# Reshaping a nanobody against a BglG antiterminator

A tryptophan near the end of the chain, one of three clustered there, marked the site studied on the BglG transcriptional antiterminator from Catenulispora. Every structure and binding outcome here came from prediction, and none was measured in an assay.

Target, possibly a single domain: MPDTATWSNRLGSDHSEALANLVAGLTDHASAHRLGVSERTVQRRIRELMDWSSSANRMQLGHRAALAAVGDLSCLPLPRRRLPELPAGHTPDEAAMHLLRLLLADAAADRTLNMSASSIERRIRELMKLAGARSRAQLGWRATWWGWL

Starting nanobody: QVQLVESGGGSVQAGGSLRLSCAASGKISDFKTMGWFRQAPGKEREGVAALLVRSGYTYYADSVKGRFTVSLDNAKNTVYLQMNSLKPEDTALYYCAAYKKVLRLRDLASSEAYWGQGTQVTVSA

Predicted structure:
């Protein structure tokens, strides 16, 4: 796991704002509109964030952003809104937990779980609904704060 | 319920090392965060180091980074705090705690937790 102090020390306001929008669940289009930049510029900033954090996908970026925030790094102006509390016992089942780990590892879930691609996509939608996540980055962010990851 | 028992405290000269242990009577896997906080006389309690049980991610107060290491031995159901290059400013009562939530370091001392009795660390100049 990369050193959070190293990648987080590179964050200027532009990257911090793009990251905050991403983990809040905004699309690249909505983020671009909010920031007054092109969608291509948002995508470039996210690619740079992924490179700096050694994230293979956006779910990993959301996860590592949450870890940085847990470490209370003052150089990370990430969103401070509190996540909704989950009801007691409202956690993913064992199969959903396994899928979370595969998604985080950027693994081929269909081959690993011996399931069709359509079955995997349905389970991902169910997992995203459980998390209230609108994107893979938000899934990684929320799952980390709830201790699923 | 879990009971936590700290050990390994003591007196040491500056530059020395100590290893604190926190043995748990229940499953550590039932918790989200295992942490250490400390309180020196006349000062507020502060978070020192913590570990997220699921991911193994560790995080530290700026004052101890590079000198302290928190770790978990699942087989022994024990959390450790290795303290190197100790300074007089590290003198405090150290507590181990188990938390049902993922928490930031600054929230450890003020959050609901299962905690131990504390172990004294004294560092002389």
């Amino acid at each position: 796991m990369p050193d959070t102090a190293t990648w987080s020390n590179r964050l200027g306001s532009d990257h911090s704002e793009a990251l905050a929008n991403l983990v809040a669940g905004l699309t690249d289009h909505a983020s671009a509109h909010r920031l007054g930049v092109s969608e291509r510029t948002v995508q470039r900033r996210i690619r740079e964030l992924m490179d700096w954090s050694s994230s293979a996908n956006r779910m990993q970026l959301g996860h590592r952003a949450a870890l940085a925030a847990v470490g209370d790094l003052s150089c990370l102006p990430l969103p401070r809104r509190r996540l909704p509390e989950l009801p007691a016992g409202h956690t993913p089942d064992e199969a959903a937990m396994h899928l979370l780990r595969l998604l985080l590892a950027d693994a081929a879930a269909d081959r690993t779980l011996n399931m069709s691609a359509s079955s995997i996509e349905r389970r991902i939608r169910e997992l995203m609904k459980l998390a209230g996540a609108r994107s893979r980055a938000q899934l990684g962010w929320r799952a980390t704060w709830w201790g699923w990851l | 319920q879990v009971q936590l028992v700290e050990s390994g405290g003591g007196s040491v000269q500056a530059g020395g090392s100590l290893r604190l242990s926190c043995a748990a009577s229940g499953k550590i896997s039932d918790f989200k965060t295992m942490g250490w906080f400390r309180q020196a006389p006349g000062k507020e309690r502060e978070g020192v180091a913590a570990l997220l049980v699921r991911s193994g991610y560790t995080y530290y107060a700026d004052s101890v980074k590079g000198r302290f290491t928190v770790s978990l031995d699942n087989a022994k159901n024990t959390v450790y705090l290795q303290m190197n290059s100790l300074k007089p400013e590290d003198t405090a009562l150290y507590y181990c705690a188990a938390y049902k939530k993922v928490l930031r370091l600054r929230d450890l001392a003020s959050s609901e937790a299962y905690w131990g009795q504390g172990t004294q660390v004294t560092v002389s100049a």

Numbering ran sequentially along each chain, not by an antibody scheme. The nanobody's CDR2 loop lay against the target's Met1, Thr4, Leu67, Val70, Gly71 and Leu149, while CDR3 reached Val70, Asp72 and Trp145. Each step changed the working design, the best so far, and was compared with it.

## Arginine 104 to glutamine

With arginine 104 changed to glutamine in CDR3, the predicted verdict for binding was improvement. Arginine had rested against the target's Val70 and Trp145. Glutamine kept both contacts and added hydrogen bonds to the Ala69 backbone and to Arg80, although the nanobody's Tyr57 lost its bond to Thr4. A neutral amide probably suited Arg80 better than another positive charge did. This became the working design.

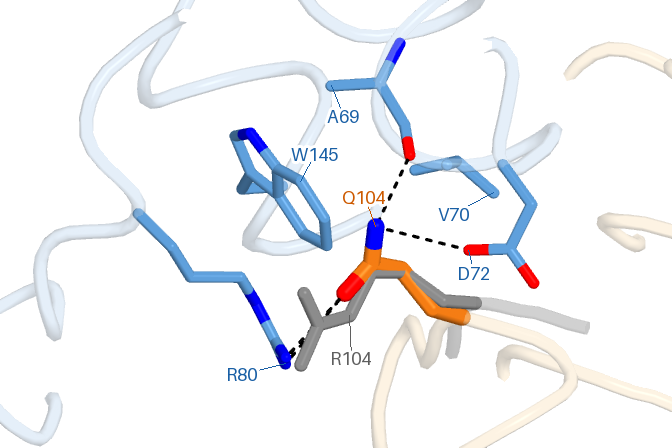
Position 104, with the old arginine in gray, the new glutamine in orange and target Ala69, Val70, Asp72, Arg80 and Trp145 in blue. Each close-up shows one of several predicted models, with close polar atoms joined by dashes; the description keeps to bonds found in a majority of the models.

## Threonine 58 to serine

As far as predicted binding went, threonine 58 to serine was about neutral. Neither residue made steady contact with the target from this CDR2 position. Neighbouring Tyr57 regained its hydrogen bond to target Thr4 without evident benefit, and threonine stayed.

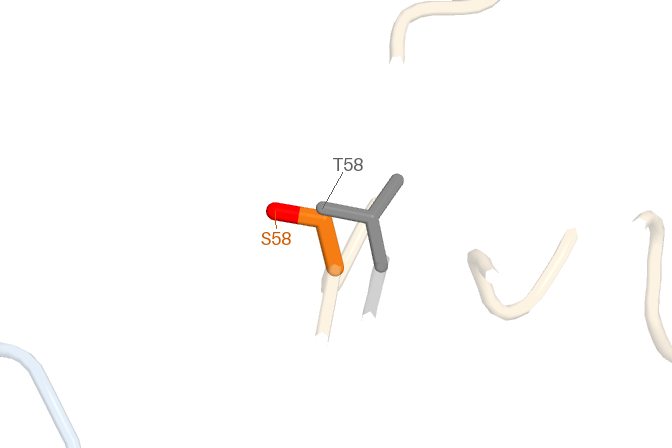
Threonine 58 to serine, with no target residue near enough to draw.

## Serine 55 to tyrosine

Serine 55 to tyrosine made predicted binding far weaker. The small CDR2 serine had only grazed the target's Leu67 and Leu149, and the variant could not be placed reliably. The ring may have been too large for that space, and it was dropped.

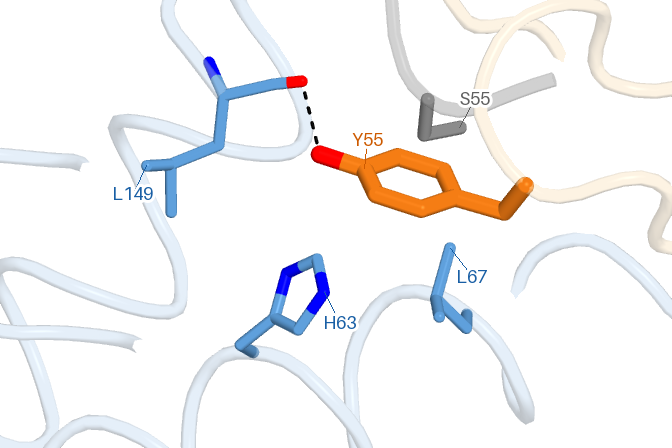
Serine 55 to tyrosine beside target His63, Leu67 and Leu149.

## Tyrosine 57 to arginine and glutamine 104 to arginine

When tyrosine 57 to arginine was paired with glutamine 104 to arginine, predicted binding went sharply down. Tyr57 had packed against target Leu67 and hydrogen-bonded to its backbone, while Gln104 had bonded to Ala69 and Arg80. No trustworthy pose emerged, and this step could not divide the blame. Both changes were discarded.

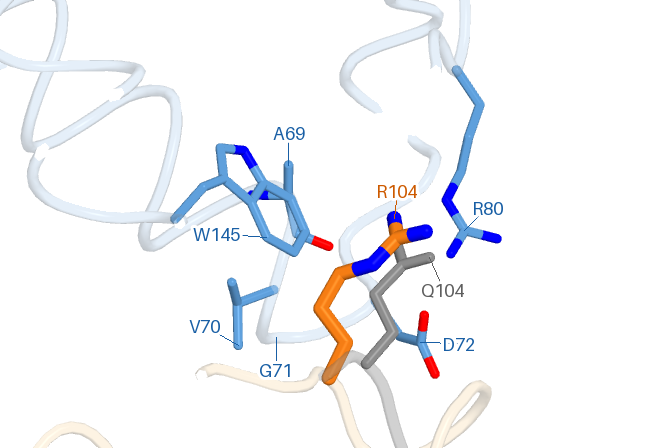
Glutamine 104 to arginine, overlaid on the earlier pose, near target Ala69, Val70, Asp72, Arg80 and Trp145.

## Arginine 54 to phenylalanine

Next came arginine 54 to phenylalanine in CDR2, which hurt predicted binding. Arginine had touched the target's Leu149 while lying near the like-charged Arg101. Phenylalanine removed that charge and packed against Met97, Arg101, Trp148 and Leu149, and the nanobody's Gln104 gained contact with Leu73. These apparently favorable contacts did not explain the loss. Arginine stayed.

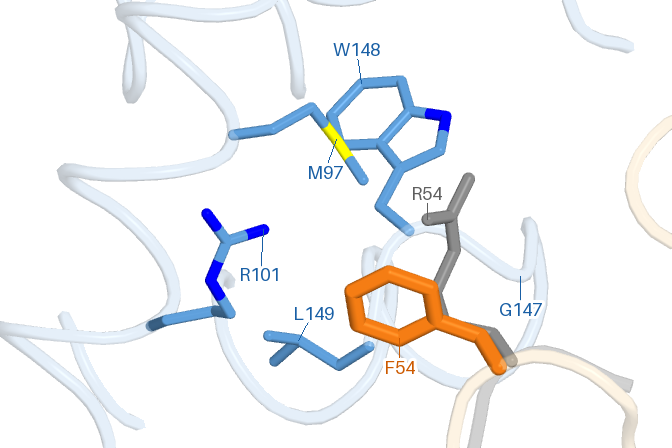
Arginine 54 to phenylalanine among target Met97, Arg101, Gly147, Trp148 and Leu149.

## Tyrosine 59 to glutamate

For tyrosine 59 to glutamate, computed binding worsened greatly. The CDR2 tyrosine had covered the target's Val70 and Gly71, and the variant had no dependable pose. A carboxylate was probably a poor substitute for a flat ring on this nonpolar patch, especially near acidic Asp72. The change was dropped.

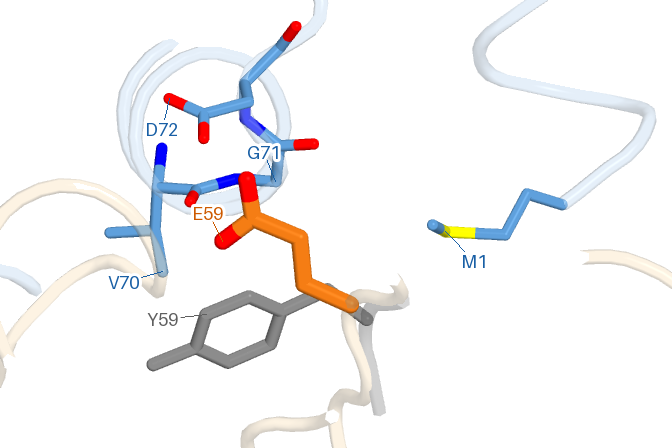
Tyrosine 59 to glutamate, overlaid on the earlier pose, near target Met1, Val70, Gly71 and Asp72.

## Tyrosine 57 to arginine

With tyrosine 57 to arginine introduced alone, the predicted verdict was severe impairment. Where tyrosine had offered target Leu67 both a ring and a hydrogen bond, arginine gave no convincing complex. This change was therefore enough to account for the earlier paired result, perhaps because a flexible, charged chain covered the leucine poorly. Tyrosine stayed.

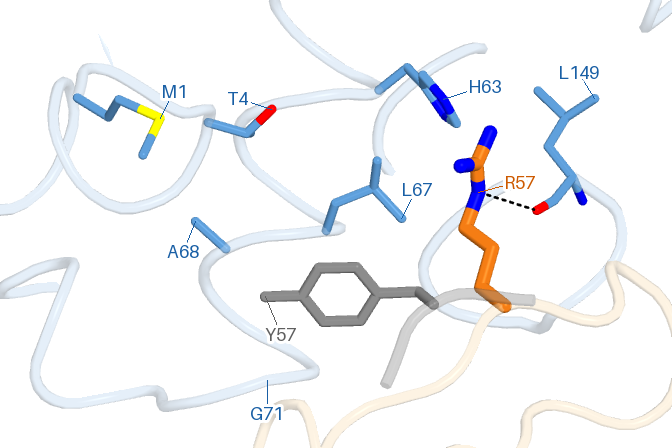
Tyrosine 57 to arginine near target Met1, Thr4, His63, Leu67 and Leu149.

## Serine 55 to asparagine and alanine 113 to glycine

For modelled binding, serine 55 to asparagine together with alanine 113 to glycine was beneficial. Asparagine went beyond serine's glancing contact, packing against target Met1 and Leu149 and hydrogen-bonding to the Leu149 backbone. Position 113 in CDR3 made no steady contact either way, and the nanobody's Leu52 loosened from Val70.

A compact amide plausibly fitted where tyrosine had not, but glycine could also have altered the loop, so neither earned sole credit. Both were carried forward.

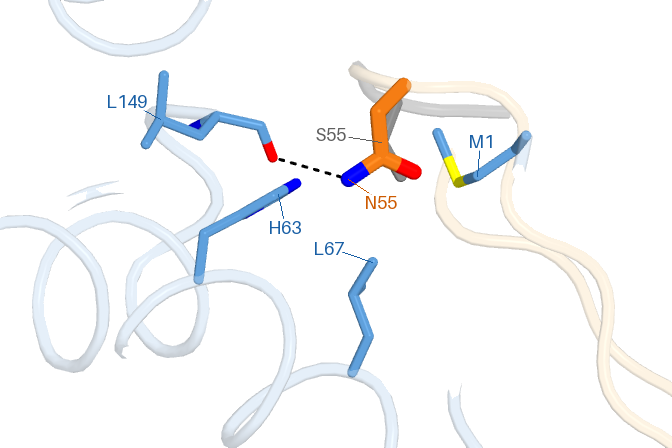
Serine 55 to asparagine beside target Met1, His63, Leu67 and Leu149.

## Leucine 52 to phenylalanine

Leucine 52 to phenylalanine made expected binding much weaker. The CDR2 leucine had only brushed the target's Leu67 and Val70, whereas phenylalanine pressed against both and reached Thr144. The added contact did not explain the loss, though the ring may have crowded the interface. It was not kept.

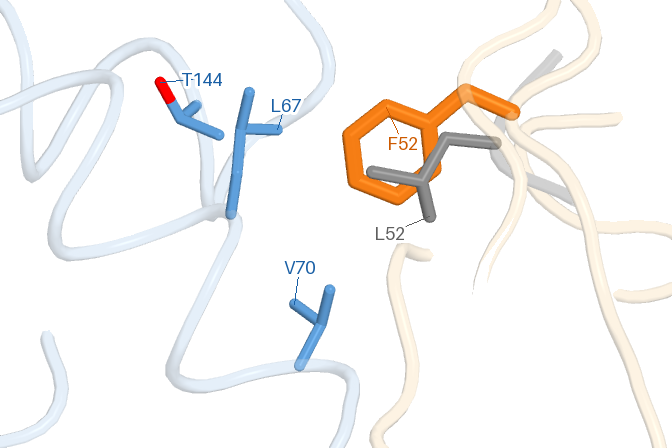
Leucine 52 to phenylalanine against target Leu67, Val70 and Thr144.

## Leucine 52 to proline

With leucine 52 to proline, predicted binding fell steeply. Leucine's light contact with target Leu67 and Val70 gave way to an uncertain pose. Proline restricts the backbone and lacks an amide hydrogen, so both replacements may have disturbed how CDR2 sat. Leucine stayed.

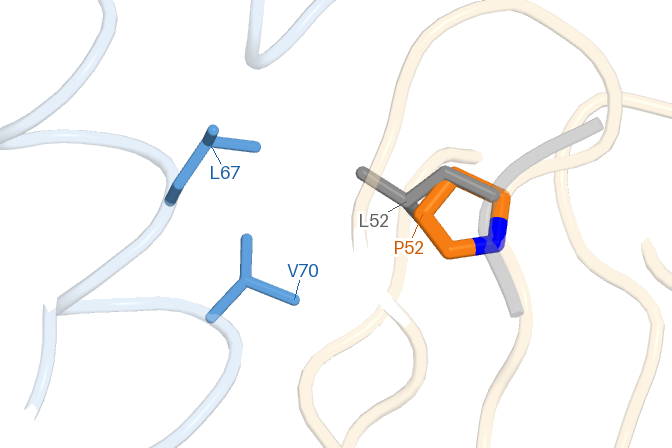
Leucine 52 to proline, overlaid on the earlier pose, beside target Leu67 and Val70.

## Tyrosine 59 to isoleucine and valine 102 to isoleucine

This step combined tyrosine 59 to isoleucine with valine 102 to isoleucine, and it hurt predicted binding badly. Ile59 still touched the target's Val70 and Gly71. In CDR3, Ile102 kept valine's contact with Trp145 but traded Val70 for Gly147, while Gln104 shifted its packing from Trp145 to Arg80. Hydrophobicity alone evidently did not preserve the fit, though either change could have been responsible. Neither was kept.

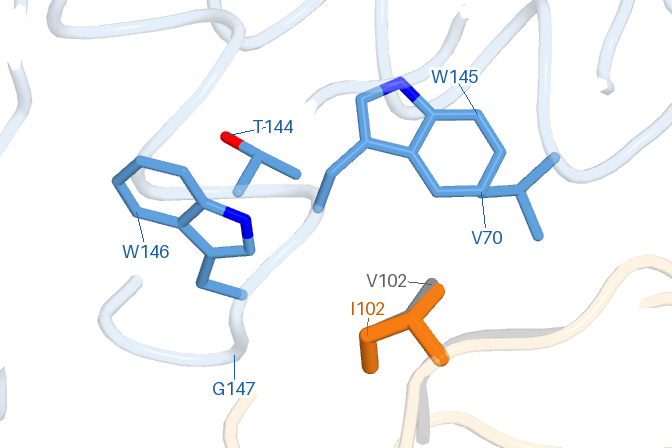
Valine 102 to isoleucine near target Val70, Thr144, Trp145, Trp146 and Gly147.

## Leucine 105 to phenylalanine

For leucine 105 to phenylalanine in CDR3, computed binding improved. Leucine had scarcely reached target Val70, whereas the new residue formed a backbone-to-backbone hydrogen bond with it. Tyr59 took over from Tyr57 in bonding to the target's Leu67 backbone, and Gln104 lost contact with Trp145. Since the new bond at 105 involved only main-chain atoms, the ring probably helped by repositioning the loop. This became the working design.

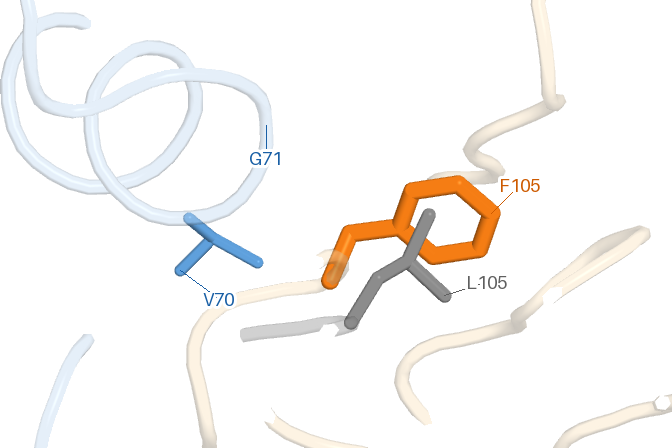
Leucine 105 to phenylalanine beside target Val70 and Gly71.

## Arginine 54 to tryptophan

With arginine 54 changed to tryptophan, the predicted verdict was impairment. Arginine by then lay against the target's Met97, Trp148 and Leu149, still near Arg101. Tryptophan touched Gly147 and Leu149 instead, and hydrogen-bonded to the Leu149 backbone. Like phenylalanine, it suggested that a bulky aromatic group suited this position poorly. It was dropped.

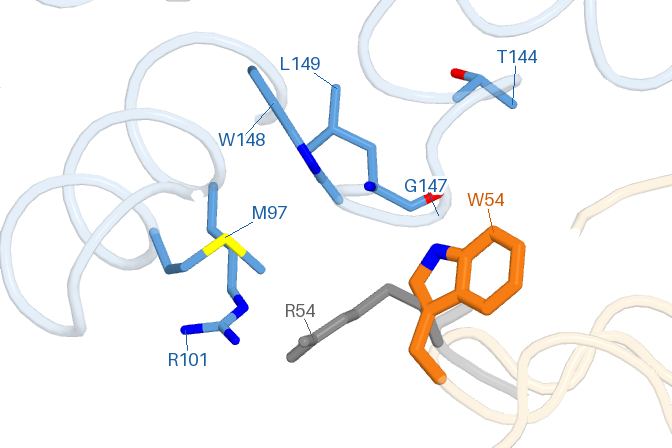
Arginine 54 to tryptophan near target Met97, Arg101, Gly147, Trp148 and Leu149.

## Valine 102 to glutamine

As far as predicted binding went, valine 102 to glutamine was highly detrimental. Valine had rested on the target's Trp145, but glutamine left it for Val70. The longer, polar chain seemed a poor partner for the indole ring, and valine stayed.

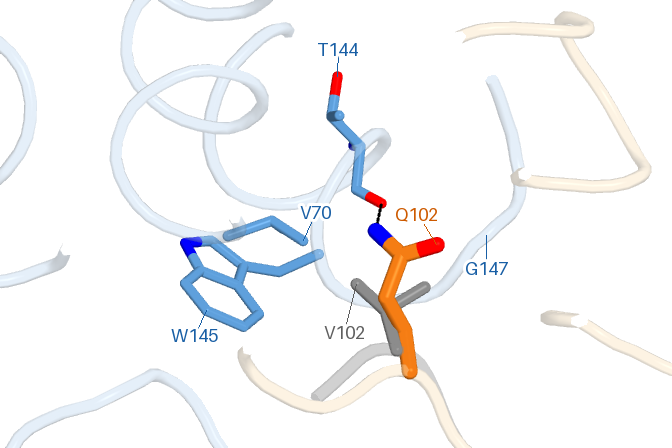
Valine 102 to glutamine near target Val70, Thr144, Trp145 and Gly147.

## Valine 102 to asparagine

Valine 102 to asparagine made modelled binding weaker. Asparagine preserved valine's contact with target Trp145 and added a hydrogen bond to the Thr144 backbone. Its shorter reach may explain why it cost less than glutamine, but the bond apparently did not repay the loss of nonpolar surface. It was not kept.

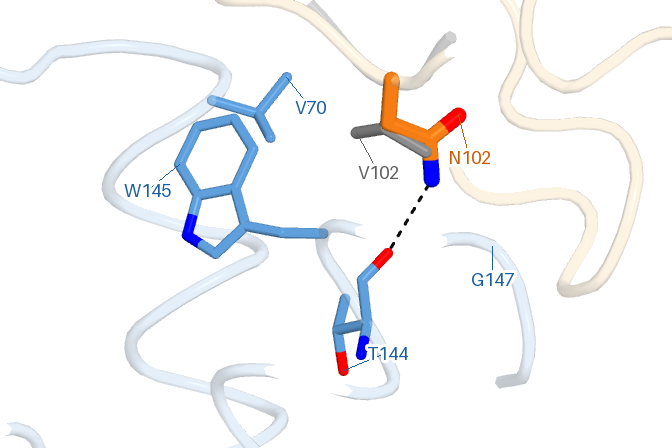
Valine 102 to asparagine near target Val70, Thr144, Trp145 and Gly147.

## Arginine 54 to proline

With arginine 54 to proline, predicted binding stayed roughly put. Proline gave up the target's Met97 and Trp148, touched Gly147 and Leu149, and removed the charge near Arg101. The nanobody's Lys32 gained a hydrogen bond to the Gly147 backbone and Leu52 regained Val70, perhaps compensating. Arginine thus seemed replaceable, but the working design was unchanged.

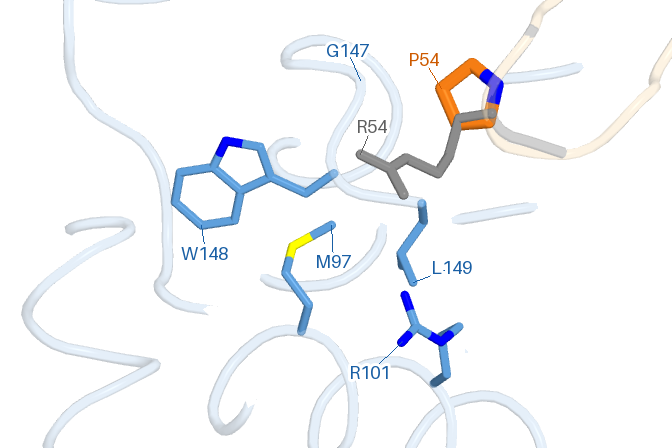
Arginine 54 to proline near target Met97, Arg101, Gly147, Trp148 and Leu149.

## The final design

The best design carried serine 55 to asparagine, arginine 104 to glutamine, leucine 105 to phenylalanine and alanine 113 to glycine. It was predicted to bind far better than the start, with a confidently modelled interface.

Final nanobody: QVQLVESGGGSVQAGGSLRLSCAASGKISDFKTMGWFRQAPGKEREGVAALLVRNGYTYYADSVKGRFTVSLDNAKNTVYLQMNSLKPEDTALYYCAAYKKVLQFRDLASSEGYWGQGTQVTVSA

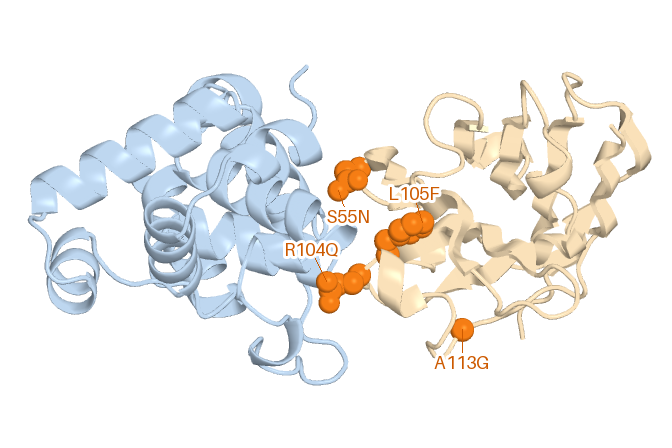
The whole final complex, with the target pale blue, the nanobody pale orange and the changed side chains as orange spheres.

## What the predictions favored at this site

The predictions favored nonpolar cover and backbone hydrogen bonds along the target's Leu67 to Gly71 stretch. The nanobody's Tyr57 lay on Leu67 and bonded to Thr4, while Tyr59 covered Val70 and Gly71 and bonded to the Leu67 backbone. A neutral amide at 104 engaged the Ala69 backbone, and phenylalanine at 105 accompanied a main-chain bond to Val70.

At the target's tail, Trp145 was best met by a small, nonpolar valine at 102. Asparagine at 55 bonded to the Leu149 backbone, though it was tested only alongside glycine at 113. Position 54 accepted arginine or proline, and position 52 did best with leucine.

The predictions argued against arginine at 57, glutamate at 59, aromatic rings at 52, 54 or 55, proline at 52, amides at 102, and paired isoleucines at 59 and 102. Extra contacts alone did not reliably improve predicted binding.